# Mutating an antibody Fv against DNA polymerase III subunit psi

The binder covered a mostly helical surface of DNA polymerase III subunit psi from Bacteroidota, where a hydrophobic patch lay beside several lysines, an arginine and a glutamate. All structures and binding outcomes here were computed predictions, and none was measured in an experiment.

Target sequence: MNTLDIQNPEQLFQSQKVFGSIALDNTFQTKVRVLVLHETATDLSEEDRGLAEKILGAAKVSTQEFLILNVFQESLSVHQAIQLYQPEVILVFSESKYTLGKNMSLPLFEILEIGGAKILRSVPLSVLPAHKNEREVLWKRLQTLFNLK

Starting Fv: VH: DVQLQESGPSLVKPSQTLSLTCSVTGDSIFSLTDSWIRKFPGNRLEYMGYVDYFEFIAYNPSLKSRISITRDTSKNQYYLDLNSVTTEDTATYYCANNDGAYWGQGTLVTVSA VL: DIVLTQSPATLSVTPGNSVSLSCRASQSVGSYFHWYQQKSHESPRLLIKFISERASGIPSRFSGSGSGTDFTLSINSVETEDFGMYFCQQSYGEPETFGGGTKLEIK

Predicted structure:
């Protein structure tokens, strides 16, 4: 029996057994399907966290399949994120196209493919409620990323 | 390919709630922006509100708390409720989605004592 | 609310002639500007989206232009099926708003 289960979803993904993994010499990899990145000086608000859940839910991504990380002040590079989590998709909610480091330019609403992961930058979560047209562009990109139609 | 059809009463008394249904075929309402628009006598169009694919809801401020737009996944239907109607709410009501690409045929609702 | 003012209110035209319909916004709406047609006893039909992009199935005789606050719908060689009401719409601000309409009628 593993006692690594944690009640916090973010910590849960880091400590849970990866489904289908083989435990070799006490090493495990934390694998998530979707990384959701934001950069604010503080924790993501309850409103913005709820919006992220609604957005991913529309794309058929359950709360068990994604992890939200704060990358304020370039605390995580694209390379590090891919190595640590092996995601299929990275969604970046940021006004800055350099959220994943100054060596990475993320054009708004453009899908890039890097290291086996697909990356998409959107406007910040807090901007989406007042910006219907940006929500529509994001939705069209999500349909492409997740093969919804 | 998407088809919309409004249904509901054609006559509602003042102070009652106007309730309309939009039935959608050809696509899932959850992949679209689902809206209600009305046309007053004299050809004035008013955008009433929407619910979108992220479940964000927005209502015209002129309707404030009188309006509610809801959806039913199992029936592929969405609904308009407009509370406390007056004769000024007499209009042809349209459901529309995909940002105006698809419209229902419209239903005239008369508010009269 | 962003007010859209359409002119003229009524436009009489002989089939085969070309016309232009005008719409002015009370503030800039960027590219979030659209045109609809509504014939008698029918629902509105989207003609032009984002200033100049024809909607699916719309004949090439319809075209849109403009920028800032001034927008134009042009119909080359008007056909008998084109008579009816034309509405402009903006989706930049909330609430979204429509113009008052231009009636295109046979001369």
């Amino acid at each position: 029996m593993n006692t690594l289960d944690i009640q916090n979803p973010e910590q849960l993904f880091q400590s849970q057994k990866v489904f289908g993994s083989i435990a070799l010499d006490n090493t495990f990899q934390t694998k998530v399907r979707v990384l959701v990145l934001h950069e604010t000086a503080t924790d993501l608000s309850e409103e913005d966290r709820g919006l992220a859940e609604k957005i991913l839910g529309a794309a058929k991504v359950s709360t068990q399949e994604f992890l939200i990380l704060n990358v304020f002040q370039e605390s995580l590079s694209v390379h590090q994120a891919i190595q640590l989590y092996q995601p299929e998709v990275i969604l970046v909610f940021s006004e800055s196209k350099y959220t994943l480091g100054k060596n990475m330019s993320l054009p708004l609403f453009e899908i890039l493919e890097i290291g086996g992961a697909k990356i998409l930058r959107s406007v910040p979560l807090s901007v989406l409620p007042a910006h219907k047209n940006e929500r529509e562009v994001l939705w069209k990109r999500l349909q492409t990323l997740f093969n919804l139609k | 390919d998407v088809q919309l059809q409004e249904s509901g009463p054609s006559l509602v008394k003042p102070s009652q709630t106007l309730s309309l249904t939009c039935s959608v075929t050809g696509d899932s309402i959850f992949s679209l922006t689902d809206s209600w628009i009305r046309k007053f006598p004299g050809n004035r169009l008013e955008y009433m509100g929407y619910v979108d694919y992220f479940e964000f809801i927005a209502y015209n401020p002129s309707l404030k708390s009188r309006i509610s737009i809801t959806r039913d996944t199992s029936k592929n239907q969405y609904y308009l409720d407009l509370n406390s109607v007056t004769t000024e709410d007499t209009a042809t009501y349209y459901c529309a989605n995909n940002d105006g690409a698809y419209w229902g045929q419209g239903t005239l609702v008369t508010v009269s004592a | 609310d962003i007010v859209l003012t359409q002119s003229p209110a009524t436009l009489s035209v002989t089939p085969g002639n070309s016309v232009s319909l005008s719409c002015r916004a009370s503030q800039s709406v960027g590219s979030y500007f659209h045109w609809y047609q509504q014939k008698s006893h029918e629902s509105p039909r989207l003609l032009i989206k984002f200033i100049s992009e024809r909607a699916s199935g719309i004949p090439s005789r319809f075209s849109g232009s403009g920028s800032g606050t001034d927008f134009t719908l042009s119909i080359n060689s008007v056909e008998t099926e084109d008579f009816g009401m034309y509405f402009c719409q903006q989706s930049y601000g909330e609430p979204e708003t429509f113009g008052g309409g231009t009636k295109l009628e046979i001369k």

Binder residues carry H: for the heavy chain or L: for the light chain, numbered sequentially along each, while target residues have no prefix. Each variant was made from the running best, initially the starting Fv.

## Variant 1

H:Y53E and H:F54D replaced two aromatic residues with acids. H:Tyr53 had rested against Arg135, Glu136 and Trp139, and H:Phe54 among Ile55, Ala58, Arg135, Leu138, Trp139 and Leu142. The pair was predicted to be severely damaging. No reliable pose emerged, probably because charged groups suited this largely hydrophobic patch poorly.

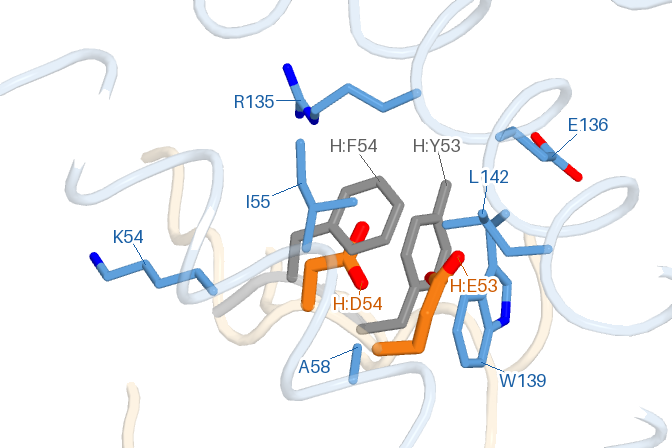
H:Y53E and H:F54D are overlaid on the earlier pose near Ile55, Arg135 and Trp139, with old side chains gray, new ones orange and target residues blue. These views use one predicted model apiece and draw its polar contacts as dashes; the description keeps to bonds found in a majority of the models.

## Variant 2

H:F30N, H:Y50A and H:Y53W came together. H:Phe30 had no stable contact, whereas H:Tyr50 lay against Lys132 and hydrogen-bonded to Arg135, and H:Tyr53 bonded to the Glu136 backbone. The result was predicted to be damaging. H:Asn30 grazed Lys60, H:Ala50 lost contact, and H:Trp53 kept only packing against Glu136 and Trp139. A looser hold on Arg135 may have been responsible.

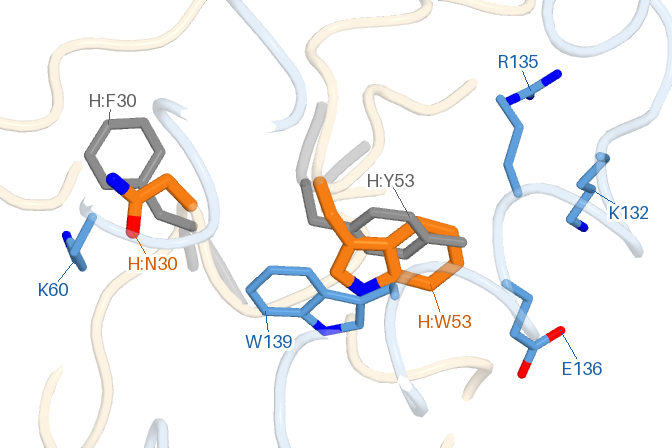
H:Y53W and H:F30N appear with Lys60, Glu136 and Trp139.

## Variant 3

H:Y53W, beside Arg135, Glu136 and Trp139, was next paired with H:S31E, at a serine whose backbone bonded to Trp139. This was predicted to be damaging. H:Glu31 kept that bond and added packing, H:Trp53 bonded to the backbone of Arg135 instead of Glu136, and H:Phe56 reached Leu128. These contacts did not explain the decline.

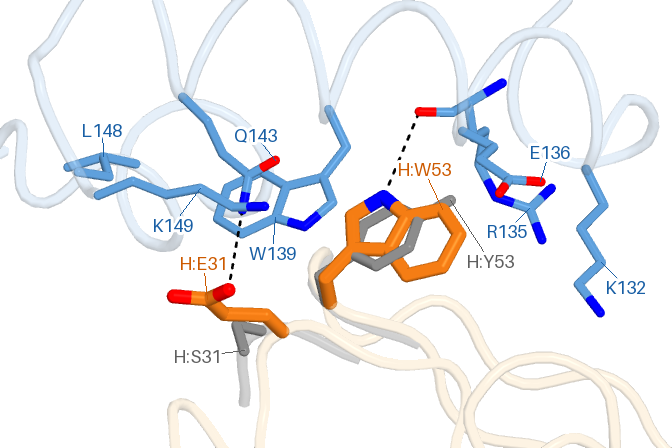
H:Y53W and H:S31E are shown with Arg135, Glu136 and Trp139.

## Variant 4

H:Y50R and L:Y32L removed two tyrosines, the first touching Lys132 and Arg135, the second Asn133. The predicted effect was strongly damaging. H:Arg50 formed a salt bridge with Glu136, but L:Leu32 made no lasting contact, the pose shifted, and H:Ser31 lost its bond to Trp139. Arginine may have been unwelcome beside two positive target residues.

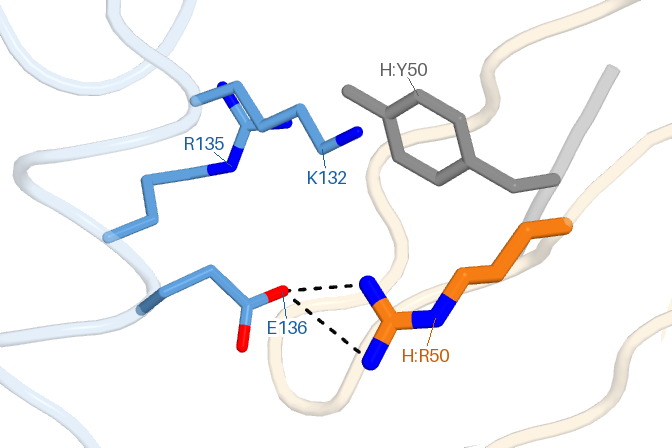
H:Y50R is drawn with Lys132, Arg135 and Glu136.

## Variant 5

H:F30Y, H:S31K and H:G100L altered three sites, of which only H:Ser31 had a steady partner, Trp139. The combination was predicted to be advantageous and became the running best. H:Tyr30 leaned on Lys60. H:Lys31 kept the bond to Trp139, packed against Trp139 and Lys149, and bonded to the Lys149 backbone. With H:Leu100 making no regular contact, the broader CDR-H1 footprint was the likeliest explanation.

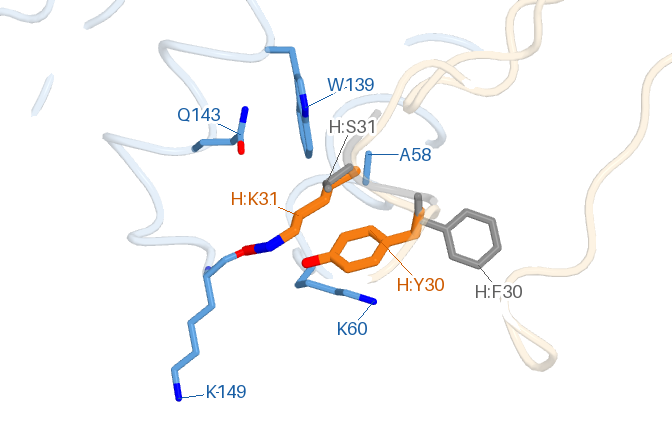
H:S31K and H:F30Y appear with Lys60, Trp139 and Lys149.

## Variant 6

H:D52Y replaced an aspartate salt-bridged to Arg135, and H:F56E a ring touching Leu51, Pro129 and Arg135. Together they were predicted to be severely damaging. The complex could not be placed with confidence, perhaps because a charge pair and nonpolar packing were removed at once.

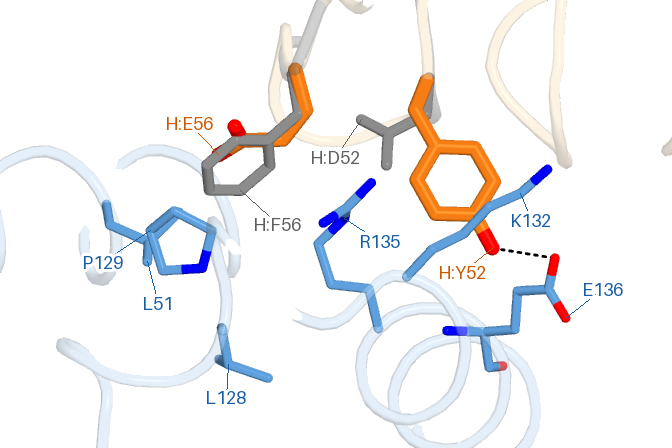
H:F56E and H:D52Y are shown with Leu51, Pro129 and Arg135.

## Variant 7

H:F56I changed the same ring on Leu51, Pro129 and Arg135, while L:P95I replaced a proline without a stable contact. Predicted to be advantageous, both mutations were carried forward. H:Ile56 touched only Arg135, but H:Glu55 reached Lys54, the L:Gly93 backbone bonded to Lys132, and L:Glu94 formed a salt bridge with Arg135. Removing the proline may have let CDR-L3 settle closer.

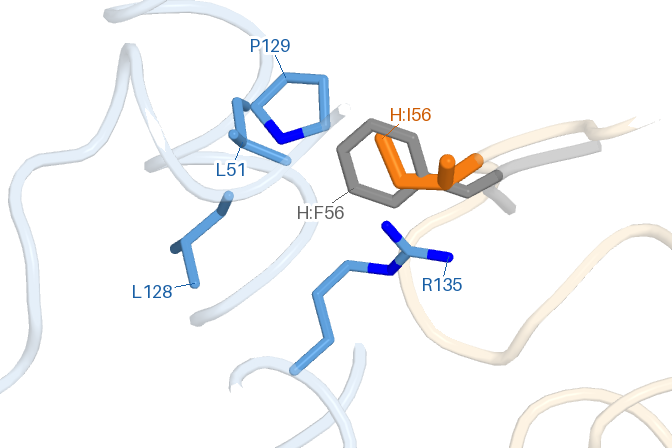
H:F56I is drawn with Leu51, Pro129 and Arg135.

## Variant 8

H:D52S and H:Y53T shortened the acid paired with Arg135 and the tyrosine spanning Arg135, Trp139 and the Glu136 backbone. This was predicted to be highly damaging. H:Ser52 offered Arg135 only a hydrogen bond, and H:Thr53 touched only Trp139. New contacts from H:Thr33 to Glu136 and L:Glu94 to Ala130 apparently could not replace the charge and ring.

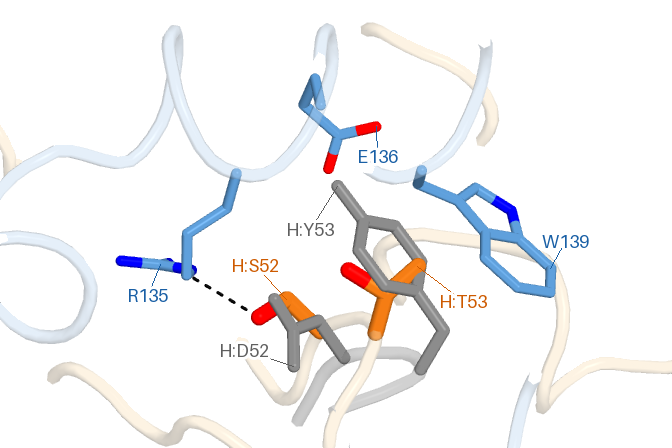
H:Y53T and H:D52S appear with Arg135, Glu136 and Trp139.

## Variant 9

H:Y50Q and H:D52Y changed two polar partners of Arg135, the first also touching Lys132. The prediction was of severe damage. H:Gln50 just brushed Lys132, H:Tyr52 lay against Lys132 and Arg135, and H:Tyr53 lost its Arg135 packing and Glu136 backbone bond. Packing seemed a poor substitute for the salt bridge.

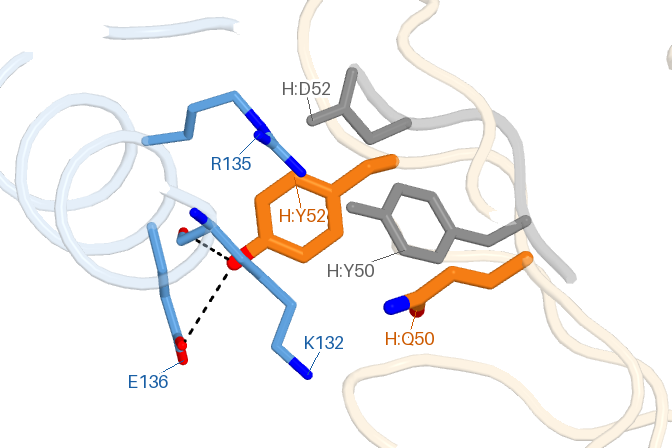
H:D52Y and H:Y50Q are shown with Lys132, Arg135 and Glu136.

## Variant 10

H:D99Q neutralized an aspartate lying near the likewise negative Glu136, and L:A55V changed a residue with no regular target contact. The pair was predicted to be advantageous and entered the running best. H:Gln99 packed against Glu136 and hydrogen-bonded to it, while L:Val55 stayed uninvolved. Exchanging repulsion for a hydrogen bond probably helped, although that mutation was not tested alone.

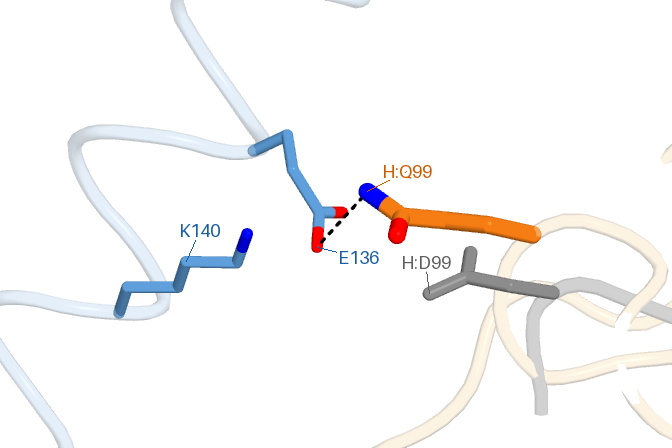
H:D99Q is drawn with Glu136 and Lys140.

## Variant 11

H:Y50T and H:Y53S removed the rings against Lys132, Arg135 and Trp139, and L:E94T replaced a glutamate that now packed against Lys132 and bonded to its backbone. The variant was predicted to be damaging. H:Thr50 lost contact, H:Ser53 engaged only Trp139, and L:Thr94 skimmed Ala130 and Lys132. The small side chains presumably left Arg135 less enclosed.

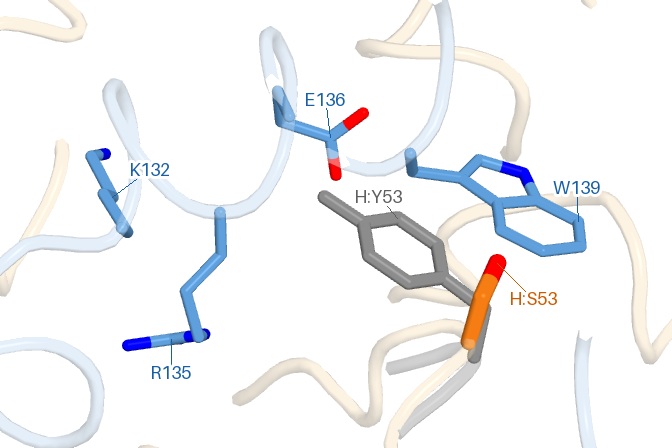
H:Y53S appears with Arg135, Glu136 and Trp139.

## Variant 12

H:T33S, L:Y92T and L:E94W were combined. H:Thr33 had grazed Glu136, the L:Tyr92 backbone had bonded to Asn133, and L:Glu94 had held Lys132. The computed effect was damaging. H:Ser33 and L:Trp94 had no stable partners, L:Thr92 scarcely reached Asn133, and L:Gly93 lost its bond to Lys132, suggesting that CDR-L3 had loosened.

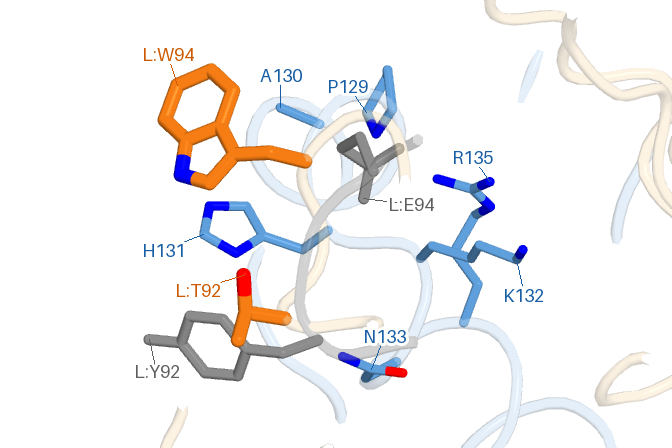
L:E94W and L:Y92T are shown with Lys132, Asn133 and Arg135.

## Variant 13

H:Y50E and L:E94Y altered two partners of Lys132, and H:E55W a residue resting on Lys54. These were predicted to be damaging. H:Trp55 still met Lys54, but H:Glu50 and L:Tyr94 made only glancing contacts, and L:Tyr92 lost its Asn133 bond. Even beside positive residues, an acid did not appear to replace the tyrosine's reach.

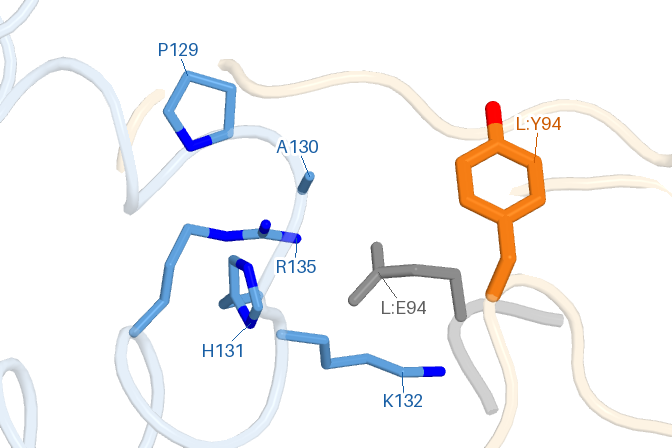
L:E94Y is drawn with Ala130, Lys132 and Arg135.

## Variant 14

H:D52N removed the charge facing Arg135, while L:S91D replaced a serine whose backbone bonded to Lys132 and Asn133. The outcome was predicted to be severely damaging. H:Asn52 hardly touched Arg135, L:Asp91 kept only the Lys132 bond, and H:Tyr50, H:Tyr53 and L:Tyr92 all lost interactions. Asparagine's similar size pointed to a need for charge at H:Asp52, though L:S91D may have contributed.

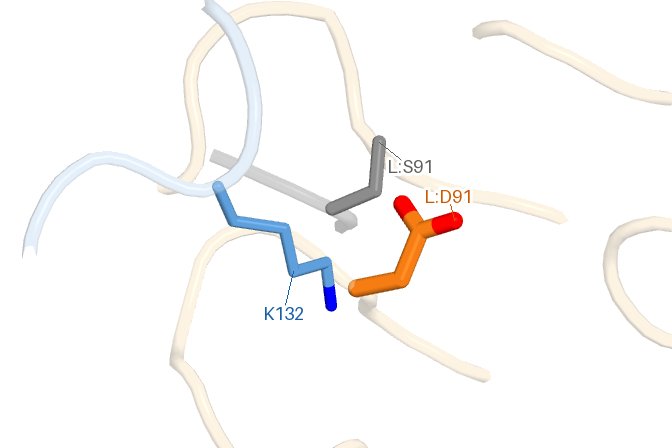
L:S91D appears with Lys132.

## Variant 15

L:Y92F and L:E94D changed residues bonded to Asn133 and Lys132, respectively. They were predicted to be tolerated, with essentially no change, and the running best stood. L:Phe92 retained the backbone bond, which needed no hydroxyl. L:Asp94 traded Lys132 for a salt bridge with Arg135, plausibly an even exchange.

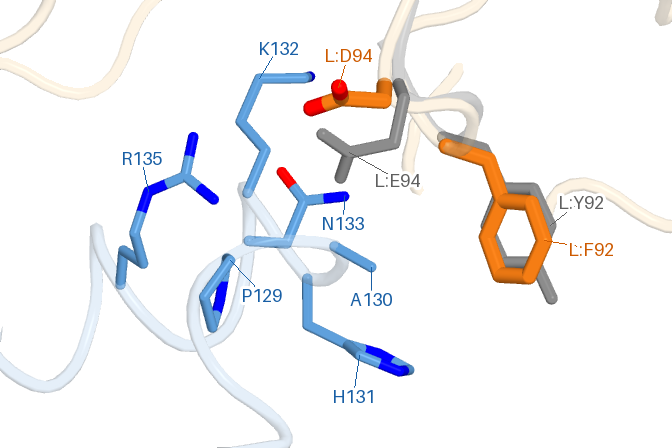
L:E94D and L:Y92F are shown with Lys132, Asn133 and Arg135.

## Variant 16

H:Y50P and L:E94D, both at Lys132 contacts, accompanied H:Y53F, at a tyrosine hydrogen-bonded to Glu136 and the Arg135 backbone. This set was predicted to be strongly damaging. H:Pro50 lost contact, H:Phe53 kept packing without hydrogen bonds, and L:Asp94 met Ala130 and the Lys132 backbone. Since L:E94D had been tolerated in variant 15, the tyrosine replacements were the likelier cause.

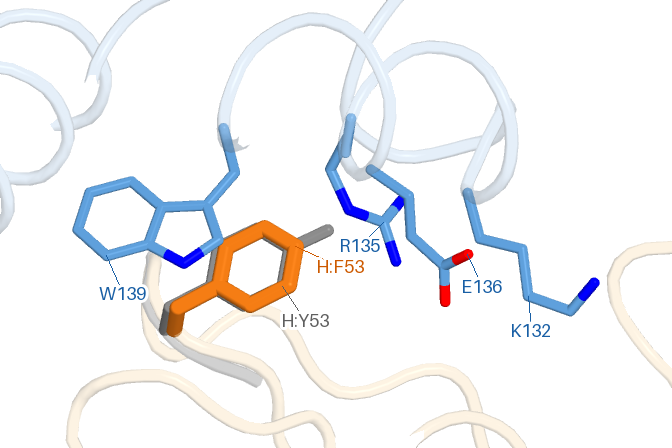
H:Y53F is drawn with Arg135, Glu136 and Trp139.

## Variant 17

H:K31N shortened the lysine engaging Trp139 and Lys149, and L:E96D the glutamate salt-bridged to Lys132. The pair was predicted to be tolerated but neutral, and was not kept. L:Asp96 preserved the bridge, H:Asn31 retained only Trp139 packing, H:Tyr30 moved from Lys60 to Ala58, and L:Ser91 lost its Lys132 bond. The surviving charge pair and packing may have sufficed.

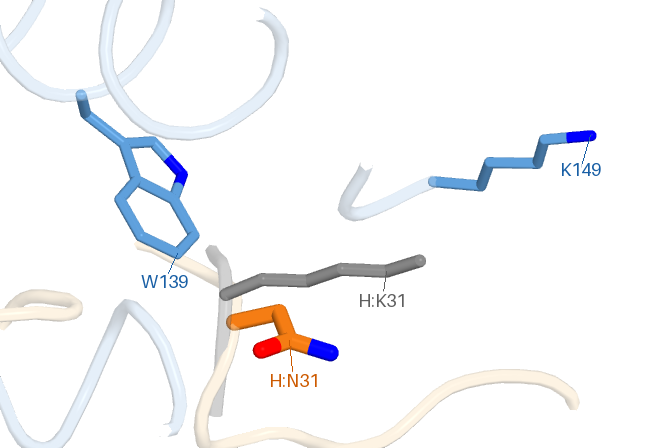
H:K31N appears with Trp139 and Lys149.

## The final design and the target's preferences

The best design overall was variant 10, carrying H:F30Y, H:S31K, H:F56I, H:D99Q, H:G100L, L:A55V and L:P95I. It was predicted to bind far better than the starting Fv, with a confidently modelled interface.

Final sequence: VH: DVQLQESGPSLVKPSQTLSLTCSVTGDSIYKLTDSWIRKFPGNRLEYMGYVDYFEIIAYNPSLKSRISITRDTSKNQYYLDLNSVTTEDTATYYCANNQLAYWGQGTLVTVSA VL: DIVLTQSPATLSVTPGNSVSLSCRASQSVGSYFHWYQQKSHESPRLLIKFISERVSGIPSRFSGSGSGTDFTLSINSVETEDFGMYFCQQSYGEIETFGGGTKLEIK

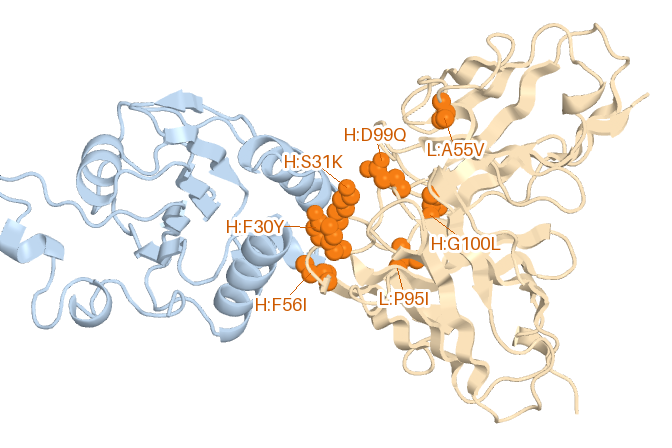
The whole final complex shows the target in pale blue and the binder in pale orange, with side chains changed from the start as orange spheres.

The predictions favored an aromatic CDR-H2 surrounding an acid. H:Phe54 covered the hydrophobic patch, H:Asp52 paired with Arg135, and H:Tyr50 and H:Tyr53 combined packing with hydrogen bonds around that arginine. Every variant altering one of these positions fared worse, although each carried more than one mutation.

Around this core, the predictions favored tyrosine at H:30 against Lys60, a side chain at H:31 able to pack on Trp139, a nonpolar residue at H:56, and a neutral hydrogen-bonding group at H:99 beside Glu136. Either acid served at L:94 and L:96 near Lys132 and Arg135, alongside backbone bonds from CDR-L3 to Lys132 and Asn133. They argued against putting acids on the hydrophobic patch, neutralizing H:Asp52, replacing either core tyrosine, or placing a bulky ring at L:94.